Shaping a minibinder against a dTTP/UTP pyrophosphatase

The target, a dTTP/UTP pyrophosphatase from Bacillaceae: MNTFLLASSSPRRSEFLKQCHYQFFTQPSNVEETFDPTWENDTIVKELARRKAASVAANHPNAVVLGADTIVVHNGKHLGKPANVAEAKTMLMALSNSTHTVYTGVAILHGNKEHVFSDAAKVTFDELTPERLERYLQSGDSLDKAGAYGIQSFGAIFVSRIEGDFYTVAGLPLSKTAKALEKFHIYPNIG

The starting binder, 91 residues long: SLKEVKKAIGKLEELKELIEKFEKLLFSEENDIEAQMRVLNEIQEVWRDIDPKIGYLKKRGNKYAKAIFNEILALFDMLYALLQEFEAKNF

Predicted structure:
């Protein structure tokens, strides 16, 4: 079985692949994450996922390389990673008692072969009172995540509904990714 | 943070020992694939503990952190070369 590399520093994406018993190694990707905000949302995440995978694949030509990217879109606007706690508070207040969309793109590269796809899910928040919001901000969970929250962590208490794949919200559409990896002969190592 | 760096150094030494063990198994006349796979699983687990610290070490910029970061990169280059030998030998 070919060497499988995850071109993502996300602990969540790594944990998902581990839980599914994939054998892989993580590698840092060092790419520009700039994009044209007028692009379609699925195009944005697919392109950024491809850039991340390609940066790692360049030094590992025989490896199967997986890259991924996640964005949060609310009222037509992209919510990135907050620069500080104050920005995280502003983002979370904007998401309060409303529905936003999470897009995750996935790119899998091996030599000249590539497979790139995206998935989207809608996430609805309950009303965030100032007290609940302040406790969440004190946790430190906000600053490394698009939209200032994590669905698998303390931020889960804000979510009243998900329409779509939970794993897409968390950062890796796991079922679709597993099917795509089979095309590259990457399977769980179940022993 | 200095505690995290010290933990990374300990994991780095563990990683070196496992890579050496994998190399010995890989070039062994017996070609015990199951033993090779078991050691690769151990390497993967140790690498997973090191991975979150790579970004931190890269950003610190002092000579000590930079030296550790470069050693981690060099170890992965060696591991990747061994993985290529593993694939060529067994596939």
């Amino acid at each position: 079985m070919n060497t499988f590399l995850l071109a993502s520093s996300s602990p969540r994406r790594s944990e998902f692949l581990k839980q599914c018993h994939y054998q892989f190694f993580t590698q840092p990707s060092n790419v520009e994450e700039t994009f044209d905000p007028t692009w379609e949302n699925d195009t944005i995440v697919k392109e950024l996922a491809r850039r991340k995978a390609a940066s790692v694949a360049a030094n590992h030509p025989n490896a199967v390389v997986l890259g991924a990217d996640t964005i949060v879109v609310h009222n037509g606007k992209h919510l990135g990673k907050p620069a500080n706690v104050a920005e995280a508070k502003t983002m979370l207040m904007a998401l309060s008692n409303s529905t936003h969309t999470v897009y995750t793109g996935v790119a899998i590269l091996h030599g000249n072969k590539e497979h790139v796809f995206s998935d989207a899910a809608k996430v609805t928040f309950d009303e965030l009172t100032p007290e609940r919001l302040e406790r969440y901000l004190q946790s430190g969970d906000s600053l490394d995540k698009a939209g200032a929250y994590g669905i698998q962590s303390f931020g889960a208490i804000f979510v009243s509904r998900i329409e779509g794949d939970f794993y897409t919200v968390a950062g890796l559409p796991l079922s679709k990714t597993a099917k795509a990896l089979e095309k590259f002969h990457i399977y769980p190592n179940i022993g | 943070s200095l505690k995290e760096v010290k933990k990374a150094i300990g994991k780095l030494e563990e990683l070196k020992e496992l890579i050496e063990k994998f190399e010995k198994l890989l070039f062994s006349e017996e070609n015990d694939i199951e033993a090779q796979m078991r050691v690769l699983n151990e390497i993967q687990e140790v690498w997973r503990d090191i991975d979150p610290k790579i970004g931190y070490l890269k950003k610190r910029g002092n000579k000590y952190a930079k030296a550790i970061f470069n050693e981690i990169l060099a170890l992965f280059d060696m591991l990747y070369a061994l993985l290529q030998e593993f694939e060529a030998k067994n596939f």

The site centres on a target strand made of F25, T26 and Q27. The binder's second and third helices gather I43, Q44, W47, F76, L79 and L83 around the ring of target F25. The second helix also reaches target K18 and P28, while the third meets the target's N-terminus and its loop from H60 to N62.

All structures and binding changes here are computed, and none is confirmed by measurement. Each candidate mutates the current lead, initially the starting binder, and is compared with it.

1. Would E45D+W47I make a stronger or a weaker binder? Result: Much weaker, by prediction. In the lead, binder E45 forms a salt bridge with target K18, while binder W47 lies against target F25 and hydrogen-bonds to T26. The shorter replacements may fall short of these partners, but the candidate has no reliable bound structure, and neither mutation can be blamed alone.

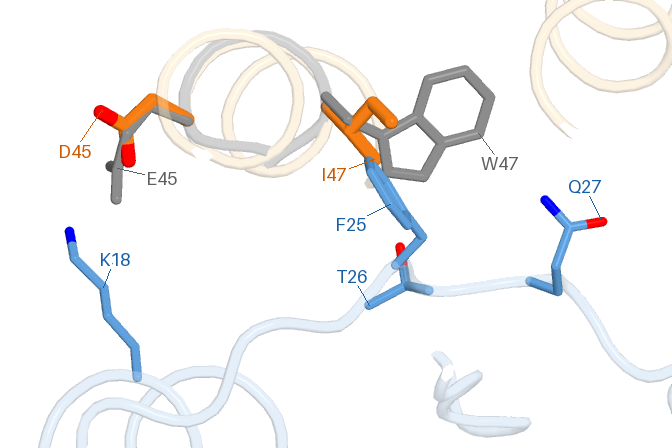
W47I and E45D laid onto the lead's pose near target K18, F25, T26 and Q27, with old side chains gray, new ones orange and target residues blue. In every panel, a dashed line is a polar contact in that particular model; the text follows the consensus of the predictions, so the two can differ.

2. Does Q44N+Y80N favour binding or disfavour it? Result: It is predicted to disfavour it strongly. Binder Q44 hydrogen-bonds to the target backbone at Y22 and F24. Binder Y80 rests on target H60 and P61 and bonds to the backbone of N62. Asparagine can make hydrogen bonds too, but may lack the reach, although no dependable complex emerges to show this.

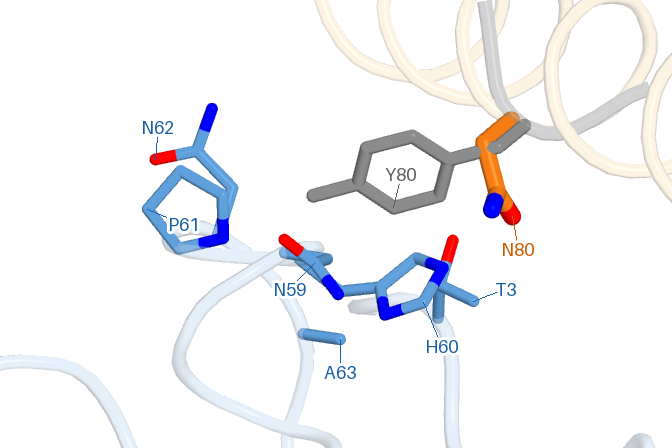
Y80N overlaid on the lead's pose, near target H60, P61 and N62.

3. Is the interaction likely to be reinforced by W47M+E87K? Result: No, it is expected to be badly undermined. The binder gives up its large ring beside target F25, along with the acid that touches target N2 and hydrogen-bonds to T3. Disturbing both patches may be too much for this lead, though the candidate's placement is uncertain.

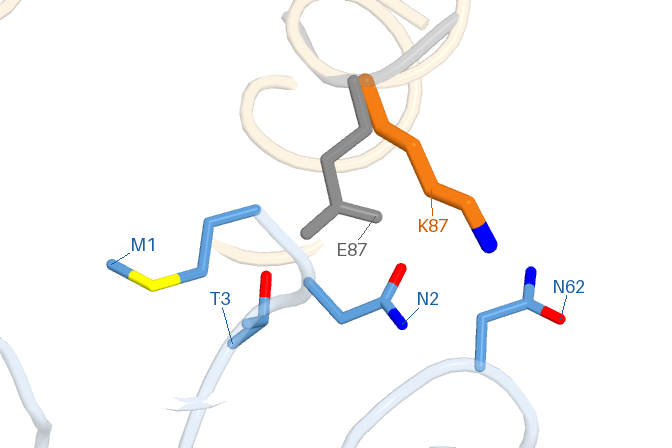
E87K overlaid on the lead's pose, near target M1, N2, T3 and N62.

4. Would N31D+Q44A be a stronger or a weaker candidate? Result: Far weaker, as modelled. Binder N31 sits in a loop with no lasting target contact, whereas binder Q44 lies along target Q23, F24 and F25. That makes the alanine the likelier cause, but the pair cannot settle it and gives no trustworthy bound model.

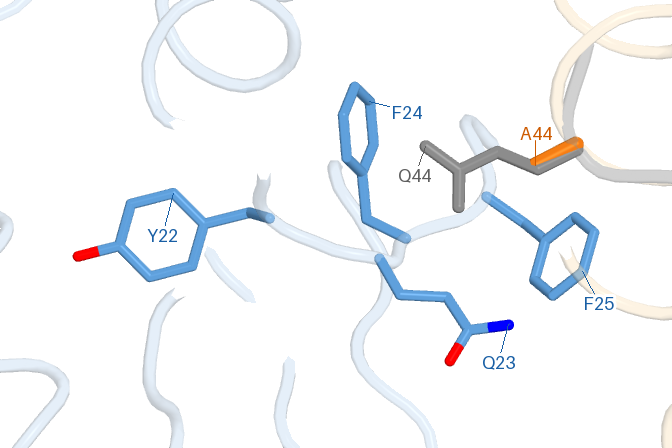
Q44A overlaid on the lead's pose, beside target Y22 through F25.

5. Does F76V+Y80L help binding or hinder it? Result: It hinders predicted binding severely. Binder F76, on the third helix, nestles among target L5, F25, Q27 and H60, and binder Y80 also covers that histidine. The new contacts cannot be resolved, but smaller aliphatic side chains plausibly leave gaps where the aromatic rings fit.

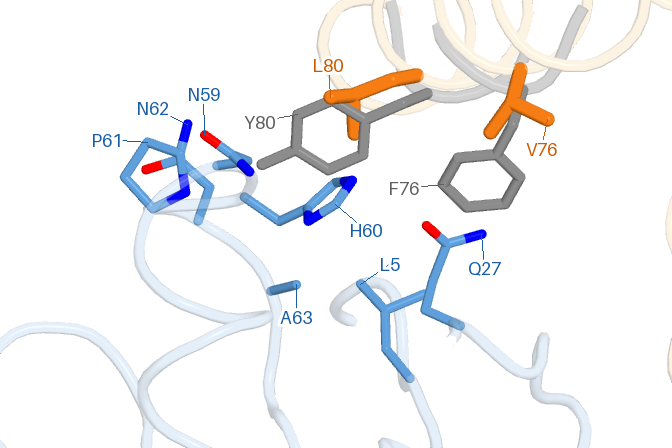
Y80L and F76V overlaid on the lead's pose, near target L5, Q27, H60, P61 and N62.

6. Is I43L+L83V likely to reinforce the interaction? Result: No, a large loss is predicted. Binder I43 and L83 press on target F25 from different helices. Both swaps stay hydrophobic, yet the candidate finds no convincing placement, which suggests that shape matters around this ring.

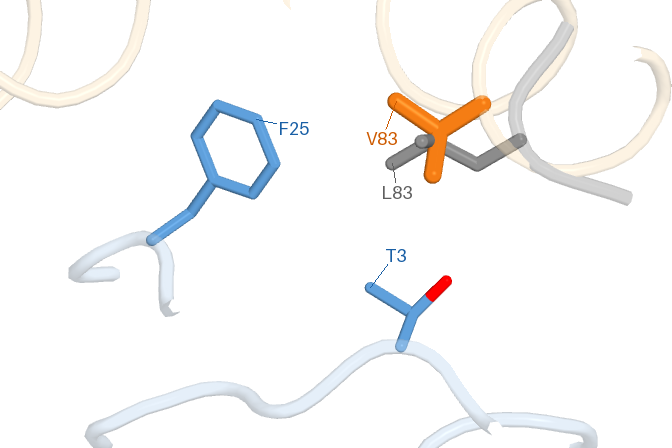
L83V beside target T3 and F25.

7. Would Q44A alone give a stronger or a weaker binder? Result: Much weaker, the prediction says. This mutation is enough for a loss like that of candidate 4, again without a reliable complex. A methyl group presumably cannot replace glutamine's reach along target Y22 through F25.

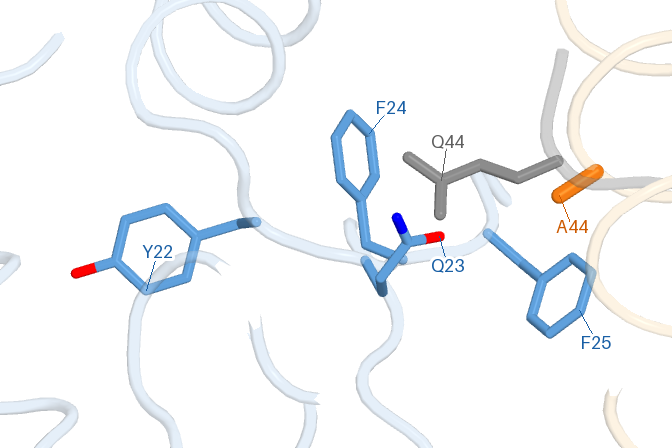
Q44A beside target Y22, Q23, F24 and F25.

8. Does N41D favour binding or disfavour it? Result: Neither, it seems from the prediction. Binder N41, on the second helix, only grazes target Q23, and aspartate forms a hydrogen bond to it. The bond may do little more than replace one to water. The lead stays unchanged.

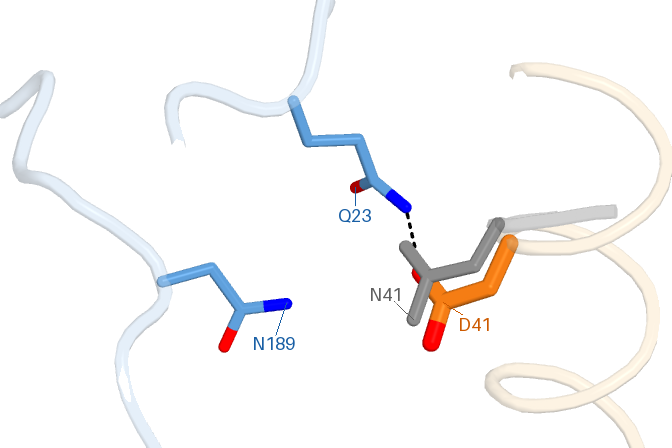
N41D with target Q23 and N189.

9. Is the interaction likely to be reinforced by D51T+I72Y? Result: Yes, a large gain is predicted. Binder T51 keeps aspartate's hydrogen bond and packing with target T26 and also touches S9. Binder I72 has no steady partner, but tyrosine reaches the backbone of target T26 with a hydrogen bond and leans on P28.

Elsewhere, binder R48 engages target F24 and binder P52 meets target P11, while binder Q44 and W47 shed some contacts. A broader hold on the strand probably explains the gain, though each mutation's share is unknown. Both are carried into the new lead.

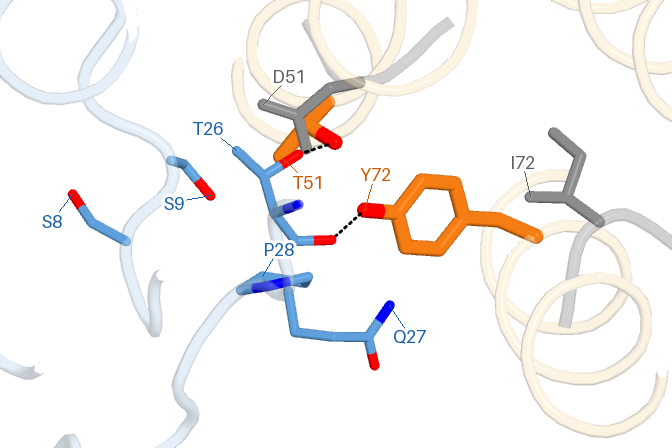
D51T and I72Y with target S9, T26, Q27 and P28.

10. Would Q44L+W47Y be a stronger or a weaker candidate? Result: Far weaker, as computed. In the current lead, binder Q44 touches target Q23 and F25, and binder W47 covers target F25 and T26. Branched leucine or the differently shaped ring may fit poorly, but the complex is too uncertain to tell.

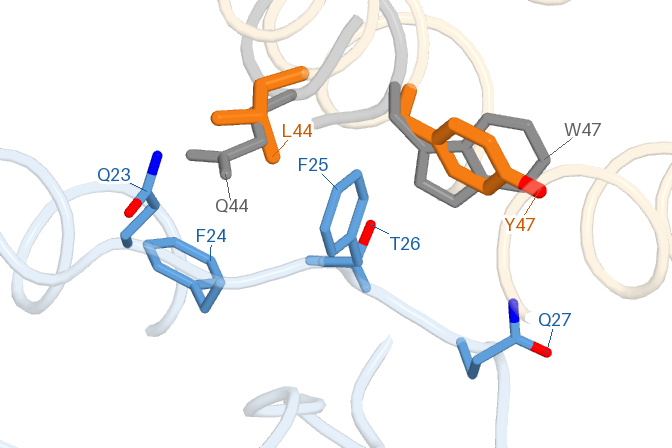
W47Y and Q44L along target Q23 through Q27.

11. Does W47M+A81P favour binding or disfavour it? Result: Neither, with predicted binding about level. Binder M47 preserves the packing against target F25 and T26, and its own backbone hydrogen-bonds to T26, so tryptophan appears dispensable in this lead. Binder position 81 stays off the target, and proline shows no net cost here despite its tendency to disrupt helices. Neither mutation is kept.

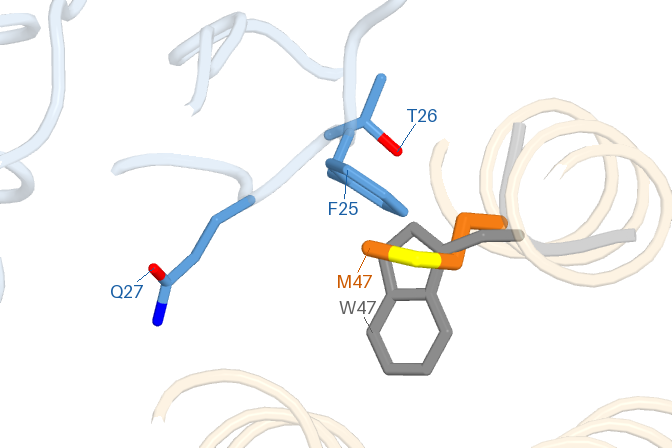
W47M against target F25, T26 and Q27.

12. Is Q44W+Y80H likely to strengthen the interaction? Result: No, it is expected to weaken it greatly. Tryptophan may crowd target Q23 and F25, where glutamine fits. Histidine may be too short for tyrosine's hydrogen bond to the backbone of target N62. With no credible bound structure, both ideas remain guesses.

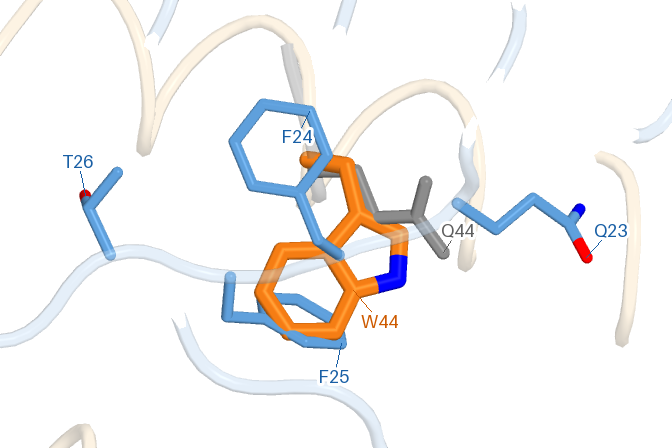
Q44W overlaid on the lead's pose, beside target Q23 through T26.

13. Would Q44M+E87K bind more strongly or more weakly? Result: Neither; it is modelled as roughly equivalent. Binder M44, unbranched and close to glutamine in length, lies along target Q23, F24 and F25. Binder K87 trades glutamate's bonds with target T3 for a hydrogen bond to N2. Both mutations of candidate 3 are thus tolerated in other pairings, perhaps because this lead grips the strand better. The lead is retained.

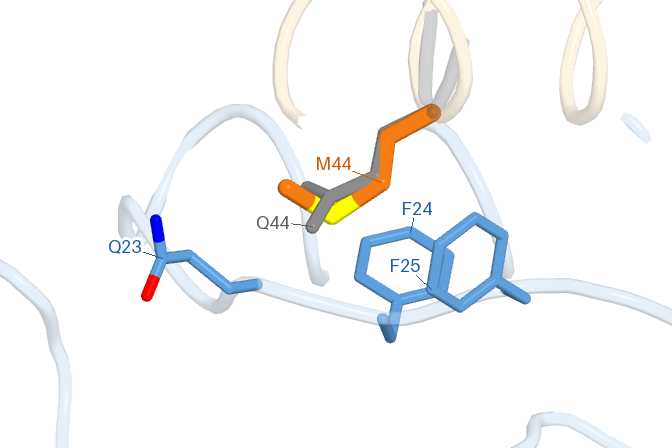
Q44M against target Q23, F24 and F25.

14. Does R48I favour binding or disfavour it? Result: It favours it, by prediction. Isoleucine gives up arginine's hydrogen bond to the backbone of target F24 but still rests against that residue. Binder Q44 regains its contacts with target Y22 and F24, and binder Y80 touches target T3. In the starting complex the arginine sits close to target K18, so removing a like charge may help. R48I joins the lead.

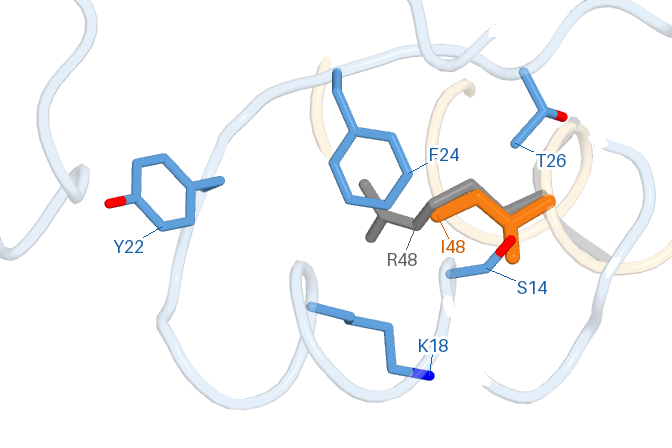
R48I among target S14, K18, Y22, F24 and T26.

15. Is the interaction likely to be reinforced by W47T+F91Q? Result: Yes, a gain is predicted. Binder T47 still touches target F25 and makes backbone-mediated hydrogen bonds with T26. Binder F91 only brushes target M1, and glutamine there has no lasting partner.

Binder I48, T51 and K58 gain contacts with target S14, P28 and N30 respectively, while some contacts with target S9, Q23 and Q27 fade. A smaller residue at 47 may let the helix settle differently, though its effect is not isolated. Both mutations enter the lead.

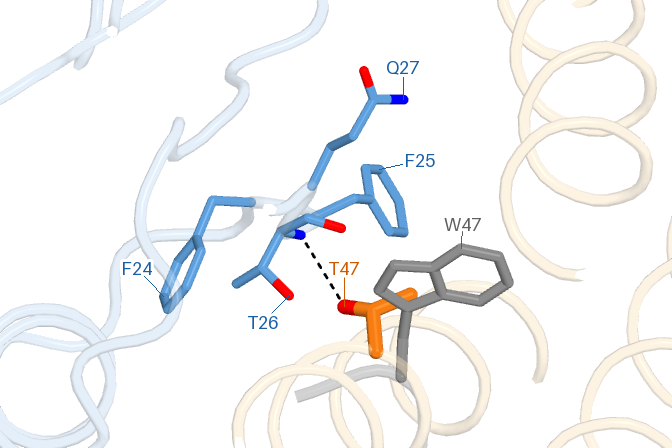
W47T beside target F24 through Q27.

16. Would Q44N make a stronger or a weaker binder? Result: Much weaker, as modelled. Binder Q44 hydrogen-bonds to the backbone of target Y22 and lies across Q23, F24 and F25. Asparagine retains only the contact with target F25. It carries the same amide on a chain one carbon shorter, which points to reach as the problem.

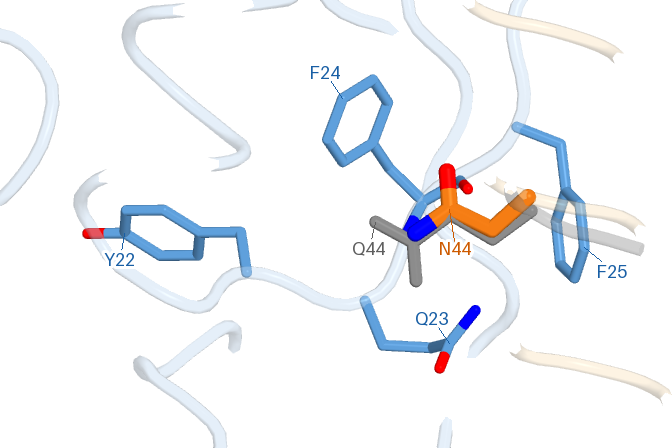
Q44N beside target Y22 through F25.

17. Does Q44W+K59M help binding or hinder it? Result: It is predicted to hinder it greatly. Binder W44 contacts target K18 and F24, leaving Y22, Q23 and F25. Binder M59 touches target D144 in place of lysine's hydrogen bond to the L143 backbone. Binder E45, T47 and I48 also lose contacts, so the bulky ring may displace the helix, although either mutation could contribute.

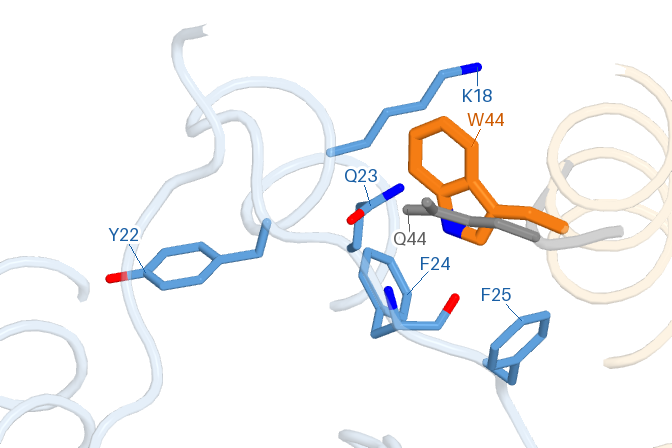
Q44W with target K18 and Y22 through F25.

18. Is M37E+K59D likely to reinforce the interaction? Result: No, predicted binding is left about as it is. Binder position 37 loses a faint touch on target Q23. Binder D59 drops the bond to target L143 and only skims K81, while binder Y72 gains contact with target Q27. The lysine's bond seems expendable, which casts more suspicion on tryptophan in candidate 17. Neither mutation is kept.

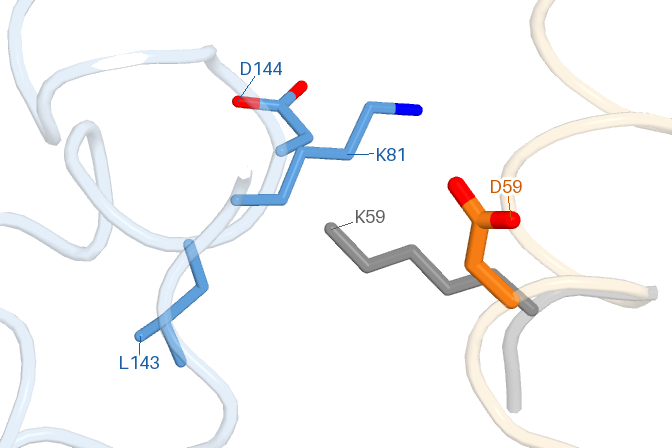
K59D near target K81, L143 and D144.

The best design overall is candidate 15, which carries W47T+R48I+D51T+I72Y+F91Q and is predicted to bind far better than the start.

Its sequence: SLKEVKKAIGKLEELKELIEKFEKLLFSEENDIEAQMRVLNEIQEVTIDITPKIGYLKKRGNKYAKAIFNEYLALFDMLYALLQEFEAKNQ

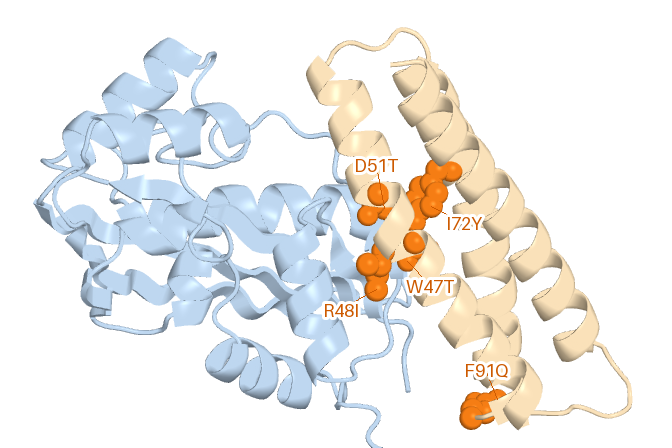
The final complex, with the target pale blue, the binder pale orange and side chains that differ from the start as orange spheres.

So what does this target want? The predictions favour a close hydrophobic fit around target F25, supplied by binder L40, I43, F76, L79 and L83, with binder Y80 covering the target's H60 loop. At binder position 44 they favour a long, unbranched side chain: glutamine, with methionine tolerated in the one pairing tried.

Along the strand, they favour binder T51 and Y72 together, each hydrogen-bonding to target T26 and touching P28. Binder position 48 does better with isoleucine than arginine near target K18 and F24. With these in place, a small threonine serves at binder position 47.

The predictions argue against alanine or asparagine at binder position 44, and probably against tryptophan there. They also disfavour shrinking both binder F76 and Y80, or reshaping I43 and L83 together. Acids added at the rim, at binder positions 37, 41 and 59, bring no predicted gain.